Designing a minibinder against a GntR family regulator

How does a small protein cover a helical surface where aromatic and aliphatic side chains lie among charged ones? Burying the greasy groups is favorable, but a charge taken out of water needs a partner. That is the problem posed by this site on a GntR family transcriptional regulator from Bacillales.

Target sequence: MNHDKIVNSVTEKIYEREPSLLERFGEQGKEKCREDNHHHMKHLETAYELDQSSFFNDYAVWLNGILTRHGMKARHLIDNFEIIQAVLAEEKESAEKAERFHLYLAEAIAVLRGEPAEGGA

Starting binder, 92 residues: NKLNLSKKQIKILAKAPLILAIQMISYMKEPDLKGIKDFIKYIARVLGLLTPEDRKKAKKAMLKEFKEGRAETKSKLAKEVLKKVIKEAKKL

Predicted starting complex, target first:
């Protein structure tokens, strides 16, 4: 699985959906967004290697706590994860891994929305 | 209840917290002590999933990653936050 390709595509889609981010935060903000999506992919990889969805769920909850203390809404993180799911749906080389990442993202989104985490099938 | 992790998986698990710390720091303008405390609780939760023997190995590897990350960064904020993280993580 090529993280650079996925992260670049996700970052572009984020900025396509909300072009004002470039005006507000410039190219440095876009690069930070790209770096943050690399972090998301690394934590998805960790959950995959450990075969434990709880690691990604705990990451998402912890990160959302940080982001909301700094003025962001939980919807921003959820939107980002949904864009990752959309990009992963096009992944053909690592389809099995991409499908598992999709499930980790789906469960984390449910947790962030206040849904039961243990029921994620 | 305890995870049955291989040596490779323990090493992977031990590297994840530095990545989280870097990400946490990227949202700070100054040291966020509540954020740091919540991060230490996260580390404690992760270590608590392991057997005592694996917990010791993971903690040692995790502290090594934090120390190396602190030495490598040129960010004054990151050095300060990682100093506090290392101090608190040693207590676990």
């Amino acid at each position: 699985m090529n993280h650079d390709k996925i992260v670049n595509s996700v970052t572009e889609k984020i900025y396509e959906r909300e072009p004002s981010l470039l005006e507000r935060f410039g190219e440095q903000g876009k690069e930070k967004c790209r770096e943050d999506n690399h972090h998301h992919m690394k934590h998805l990889e960790t959950a995959y290697e450990l075969d434990q969805s709880s690691f990604f769920n705990d990451y998402a909850v912890w990160l959302n706590g940080i982001l909301t203390r700094h003025g962001m809404k939980a919807r921003h993180l959820i939107d980002n994860f949904e864009i990752i799911q959309a990009v992963l749906a096009e992944e053909k080389e690592s389809a099995e891994k991409a499908e598992r990442f999709h499930l980790y993202l789906a469960e984390a989104i449910a947790v962030l929305r206040g849904e039961p985490a243990e029921g994620g099938a | 209840n305890k995870l049955n992790l291989s040596k490779k998986q323990i090493k992977i698990l031990a590297k994840a917290p530095l990545i989280l710390a870097i990400q946490m720091i990227s949202y700070m303008k100054e040291p966020d002590l509540k954020g740091i405390k919540d991060f230490i609780k996260y580390i404690a939760r992760v270590l608590g999933l392991l057997t005592p023997e694996d917990r010791k190995k993971a903690k040692k590897a995790m502290l090594k990653e934090f120390k190396e990350g602190r030495a490598e960064t040129k960010s004054k904020l990151a050095k300060e936050v990682l100093k506090k993280v290392i101090k608190e993580a040693k207590k676990l």

All structures and binding outcomes here are computed, not measured. Each variant is made from the running best, initially the starting binder, and compared with it. Residues belong to the binder unless marked as the target's.

How would you describe the impact of Leu5 to Val and Arg45 to Met on binding?

Prediction: Negative, most likely. In helix 2, Met45 still touches target Asp58 but cannot keep arginine's salt bridge, while the shorter loop residue Val5 hardly reaches target Leu50. Either loss could matter.

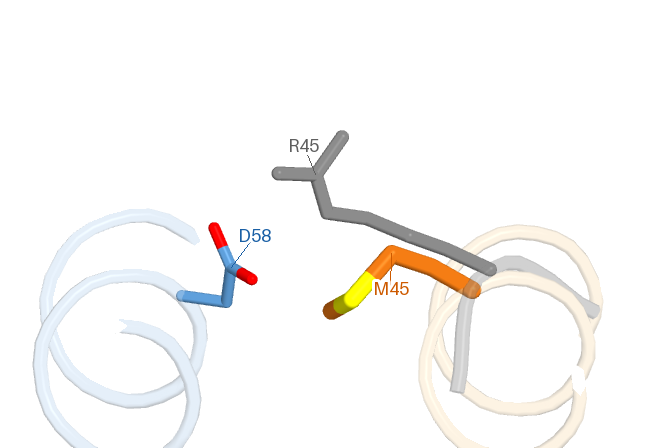
Arg45 to Met beside target Asp58, with the old side chain gray, the new one orange and the target blue. The close-ups each come from a single predicted structure, whose polar contacts are dashed; some don't hold up in repeat predictions, and the text doesn't count them.

If you tried Asp32 to Gln and Arg45 to Asn, what outcome would you anticipate?

Prediction: A decline. The loop residue Asp32 pairs with target Arg69, and Arg45 with target Asp58. The neutral amides keep neither salt bridge, which probably explains the cost.

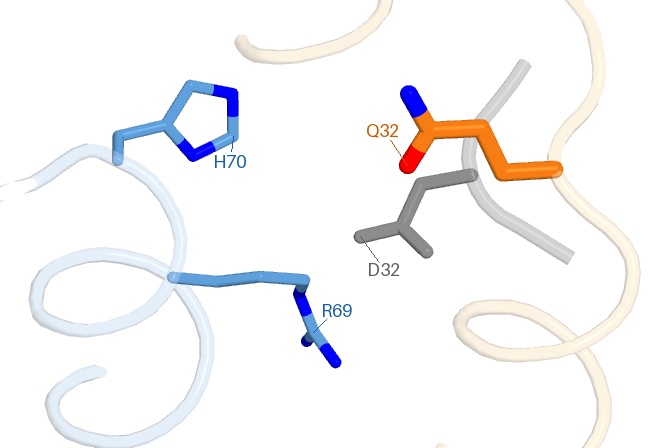
Asp32 to Gln, with target Arg69 and His70.

Claim: the variant with Leu3 to Phe, Tyr27 to Asp and Lys34 to Gln binds about as well as the running best. True or false?

Prediction: False; it binds far worse. Tyr27, in helix 1, lies against target Lys32, Ile66, Leu67 and Met72 and hydrogen bonds to target Asp36. Aspartate offers only a salt bridge to target Lys32. Phe3 keeps leucine's contact and Gln34 removes a charge repulsion, so the lost ring is the likeliest cause.

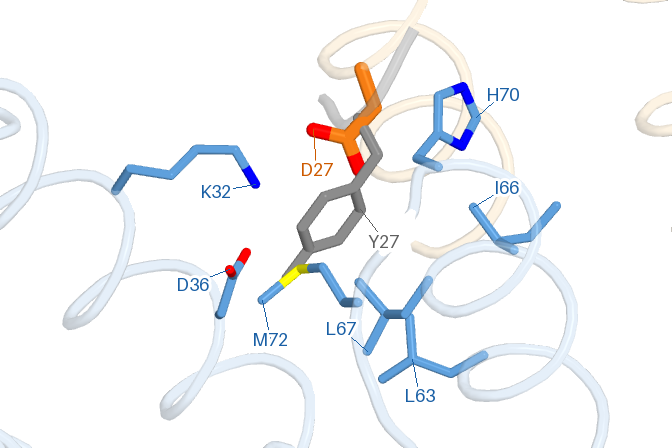
Tyr27 to Asp among target Lys32, Asp36, Ile66 and Leu67.

True or false: the variant with Leu5 to Lys and Tyr27 to Arg binds less tightly than the running best.

Prediction: True, much less tightly. Lys5 still contacts target Leu50. Arg27 pairs with target Asp36 but loses target Lys32, His70 and Met72, suggesting that a salt bridge cannot replace tyrosine's broad fit.

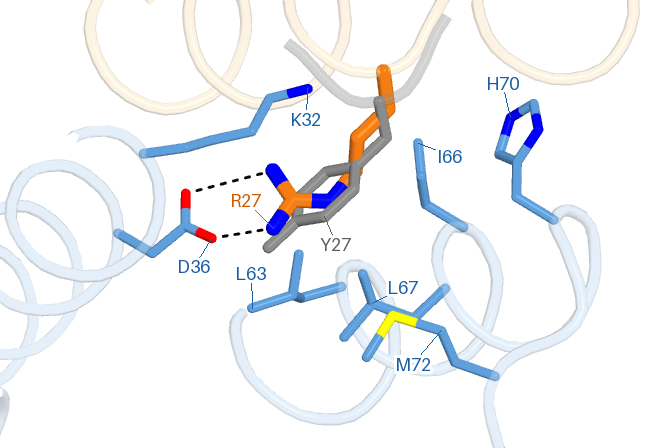
Tyr27 to Arg, with target Asp36, Ile66 and Leu67.

How does the variant with Ile19 to Leu and Phe39 to Ala fare?

Prediction: It fares better, and becomes the running best. In helix 1, Leu19 keeps target Lys42 but loses target His39, and in helix 2, Ala39 only grazes target Trp62, where phenylalanine rested. These reduced contacts do not explain the gain.

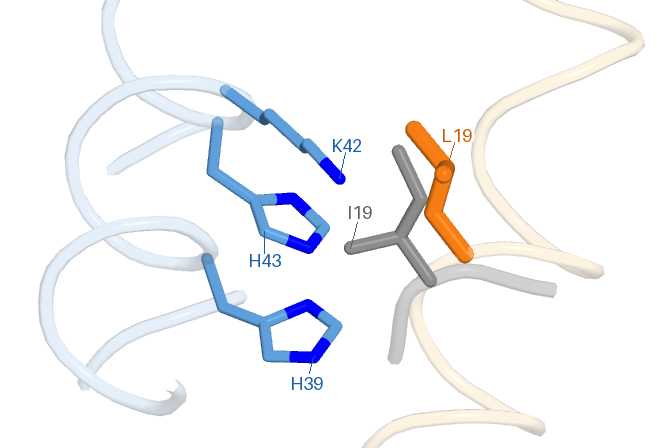
Ile19 to Leu near target His39, Lys42 and His43.

What impact would Leu20 to Ala and Asp32 to Pro have on binding?

Prediction: Strongly negative, most likely. Ala20, in helix 1, still meets target Trp62 but has less surface to bury, and Pro32 gives up the salt bridge to target Arg69. Both may contribute.

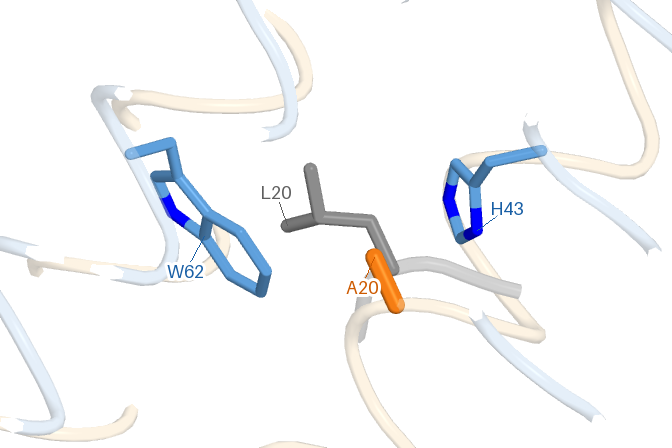
Leu20 to Ala beside target His43 and Trp62.

If you tried Gln23 to His, Met24 to Phe and Tyr27 to Asn, what would you anticipate?

Prediction: A steep decline. The binder shifts on the target. His23 loses glutamine's hydrogen bond to target Tyr59, Phe24 lies by target Asp36 and Leu67 instead of Trp62, and Asn27 finds no lasting partner. This face of helix 1 apparently no longer fits.

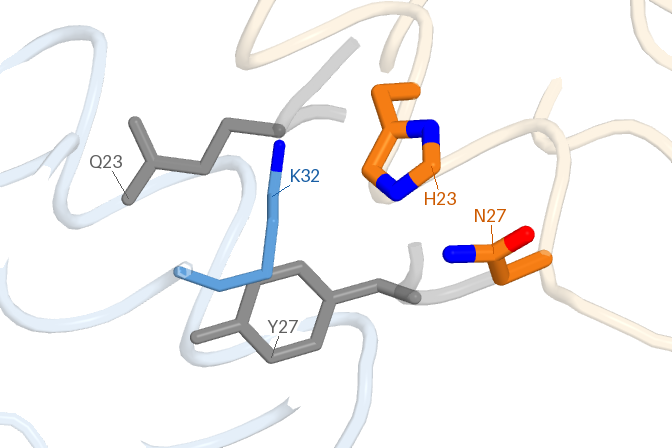
Gln23 to His and Tyr27 to Asn near target Lys32, with the old binder laid onto the new pose.

Claim: Tyr27 to Glu with Asp32 to Glu leaves binding about equal. True or false?

Prediction: False; the variant binds far worse. Glu27 pairs with target Lys32 but puts negative charge beside target Asp36, tyrosine's former hydrogen bond partner. Glu32 loses the bridge to target Arg69 despite keeping its charge, so geometry seems to matter too.

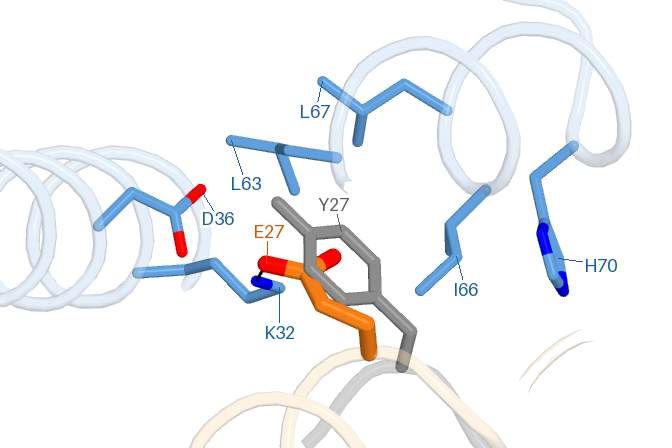
Tyr27 to Glu, with target Lys32, Asp36 and Ile66.

True or false: Leu20 to Pro with Arg45 to Ala makes binding less tight.

Prediction: True, by a wide margin. No reliable bound arrangement emerges, so the new contacts are unknown. Proline may distort helix 1 where Leu20 met target Trp62, and alanine cannot form a salt bridge with target Asp58.

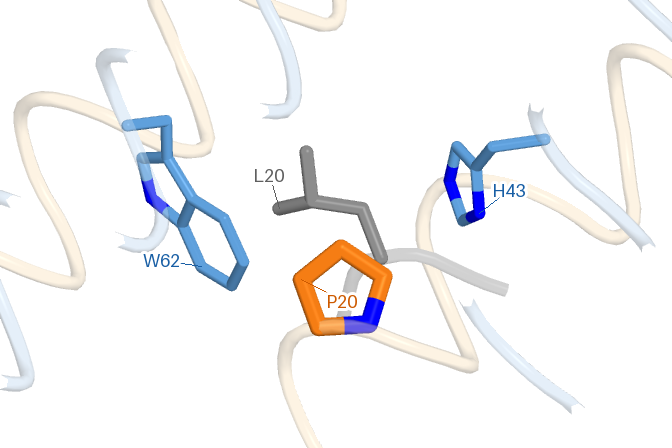
Leu20 to Pro, with target His43 and Trp62.

Briefly, how does the variant with Lys8 to His and Gln23 to Leu fare?

Prediction: About equally, so the running best stays. In helix 1, His8 brushes target Glu49, whereas lysine had no stable partner. Leu23 trades the hydrogen bond to target Tyr59 for nonpolar contact with target Leu63, perhaps an even exchange.

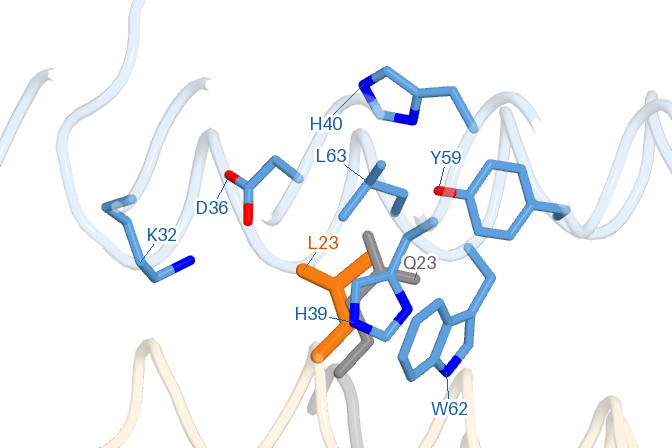
Gln23 to Leu among target His39, Tyr59 and Leu63.

How would you describe the impact of Ile12 to Asn, Gln23 to Lys and Tyr27 to Thr?

Prediction: Strongly negative, most likely. The variant cannot be placed on the target with confidence. Ile12 had rested against target Thr46 and Glu49, and all three original residues belong to the binding face of helix 1, so the blame cannot be divided.

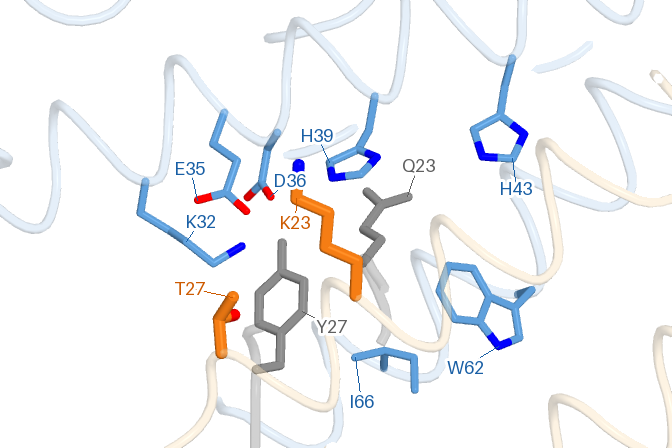
Gln23 to Lys and Tyr27 to Thr, laid onto the earlier design's pose, near target Asp36, His39 and Trp62.

If you tried Lys8 to Arg and Gln23 to Leu, what outcome would you expect?

Prediction: An improvement, and both mutations carry forward. Arg8 gains a salt bridge to target Glu49, while Leu23 again sits against target His39, Tyr59 and Leu63. Only position 8 distinguishes this from the His8 variant, so arginine accounts for that difference, probably through its charge pair.

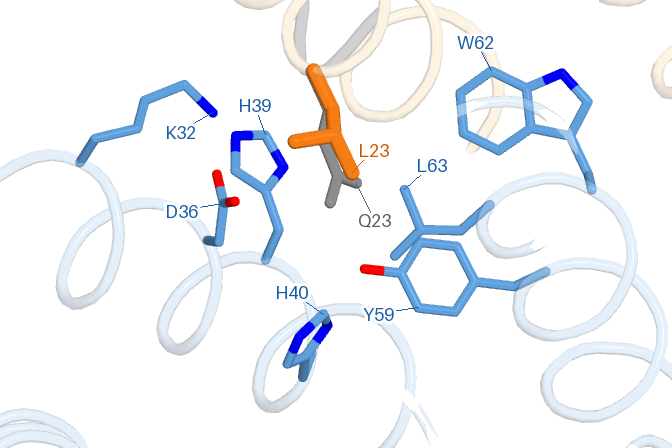
Gln23 to Leu, with target His39, Tyr59, Trp62 and Leu63.

Claim: the variant with Leu19 to Val, Ala39 to Phe and Leu49 to Lys matches the running best. True or false?

Prediction: False; it binds far better and becomes the running best. In helix 2, Lys49 keeps leucine's contact with target Phe55, reaches target Ser54 and forms a salt bridge with target Asp58. Phe39 returns to target Trp62. Val19 only skims target His39 and Lys42, while neighboring Leu20 regains target His43 and Tyr59. No single mutation can claim the gain.

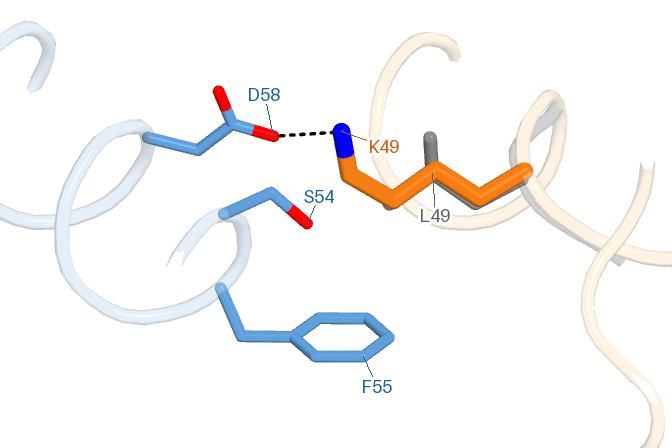
Leu49 to Lys beside target Ser54, Phe55 and Asp58.

True or false: the variant with Leu3 to Ala and Ala16 to Ser binds less tightly.

Prediction: True. Shortening the loop residue Leu3 removes contacts with target Gln52 and Phe55. Ser16, in helix 1, gains a hydrogen bond to target His43, which may not repay the cost of taking its hydroxyl out of water.

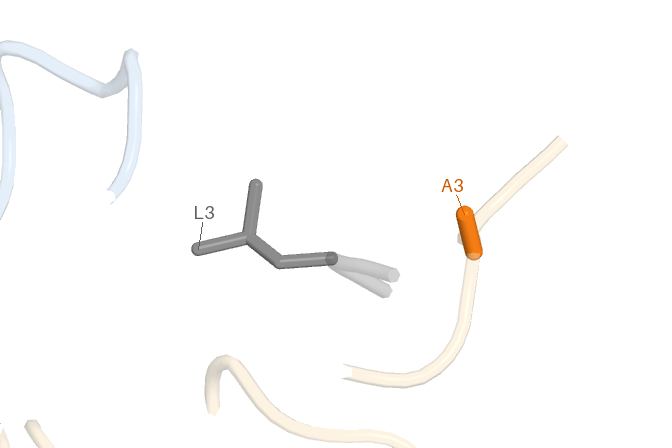
Leu3 to Ala, with the old binder laid onto the new pose and no target residue close enough to draw.

How does the variant with Leu23 to Trp and Tyr42 to Ile fare?

Prediction: It fares much worse. Trp23 adds a hydrogen bond to target Asp36, but Tyr27 no longer rests against that residue, which suggests crowding. In helix 2, Ile42 keeps target Trp62 but loses target Asp58.

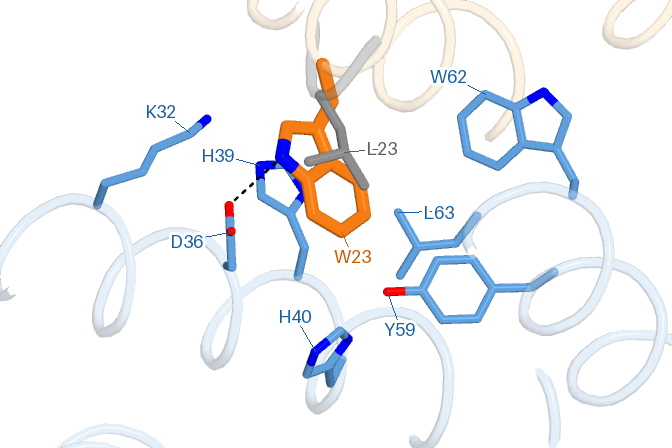
Leu23 to Trp among target Asp36, His39, Tyr59 and Leu63.

What impact would Asp32 to Ser, Tyr42 to His and Lys49 to Asn have?

Prediction: Strongly negative, most likely. His42 preserves tyrosine's contacts with target Asp58 and Trp62. Ser32 and Asn49 lose their salt bridges to target Arg69 and Asp58, respectively, and Asn49 also leaves target Phe55, making these two the likelier causes.

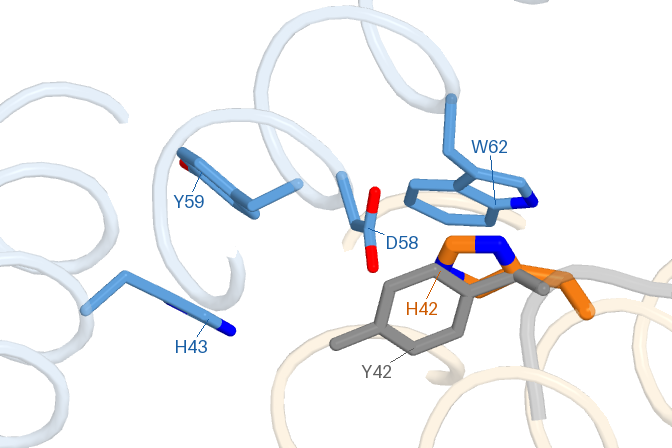
Tyr42 to His near target Asp58 and Trp62.

If you tried Pro17 to Met and Leu23 to Arg, what would you anticipate?

Prediction: A decline. Position 17, in helix 1, has no lasting target contact either way. Arg23 bonds with target Asp36 and Tyr59 but leaves target Trp62, while Ser26 and Tyr27 lose target Lys32. The new polar bonds may not cover those losses.

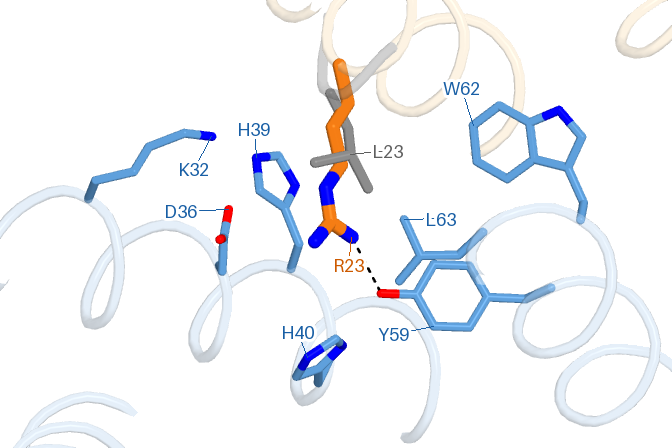
Leu23 to Arg, with target Lys32, Asp36, Tyr59 and Trp62.

Claim: Leu5 to Asp with Leu20 to Phe leaves binding about equal. True or false?

Prediction: False; the variant binds far worse. Phe20 touches target Phe55 in place of target Tyr59. Asp5 loses a light contact with target Leu50, and nearby Leu3 disengages too. An oversized ring, a loosened loop or both could be responsible.

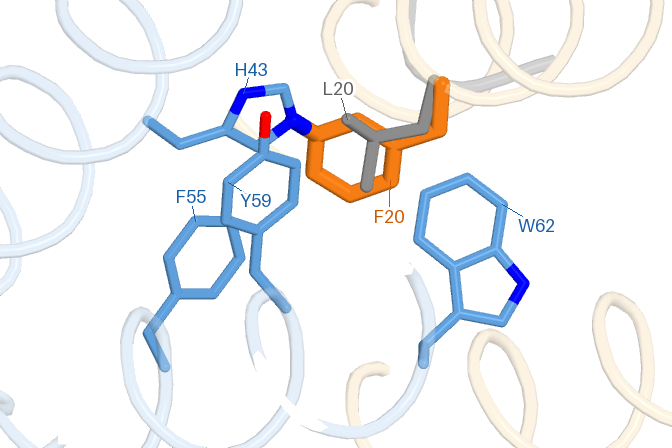
Leu20 to Phe among target His43, Phe55, Tyr59 and Trp62.

The best design overall carries Lys8 to Arg, Ile19 to Val, Gln23 to Leu and Leu49 to Lys, with Phe39 restored. It is predicted to bind far better than the start, through a confidently modelled interface.

Final sequence: NKLNLSKRQIKILAKAPLVLAILMISYMKEPDLKGIKDFIKYIARVLGKLTPEDRKKAKKAMLKEFKEGRAETKSKLAKEVLKKVIKEAKKL

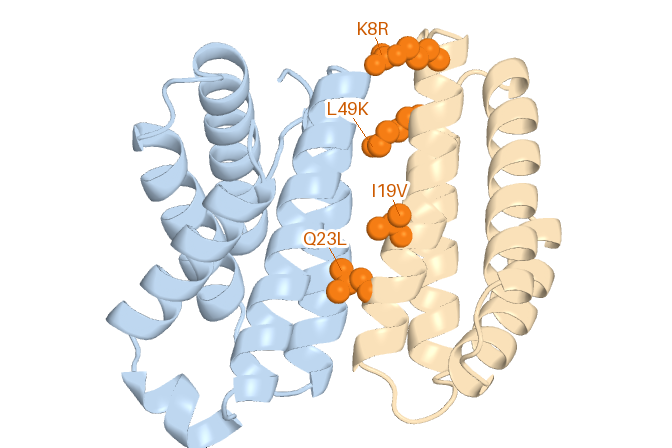
The final complex, with the target pale blue, the binder pale orange and side chains that differ from the start as orange spheres.

The predictions favor a nonpolar center, with Leu20, Leu23, Met24, Phe39 and Tyr42 around target Trp62, and with Leu3, Ile12, Leu13 and Val46 covering the patch at target Leu50 and Phe55. They favor tyrosine at position 27, whose ring meets target Ile66 and Leu67 while it hydrogen bonds to target Asp36. Around this center they favor matched charges: Arg8 for target Glu49, Asp32 for target Arg69 and Lys49 for target Asp58, which Arg45 also touches.

Because the mutations come in groups, most single-position lessons are inferences. Still, the predictions argue against replacing Tyr27, making Leu20 smaller, bulkier or proline, putting large or charged residues at position 23, and removing the peripheral charge pairs. They favor adding polar bonds where the nonpolar fit is preserved.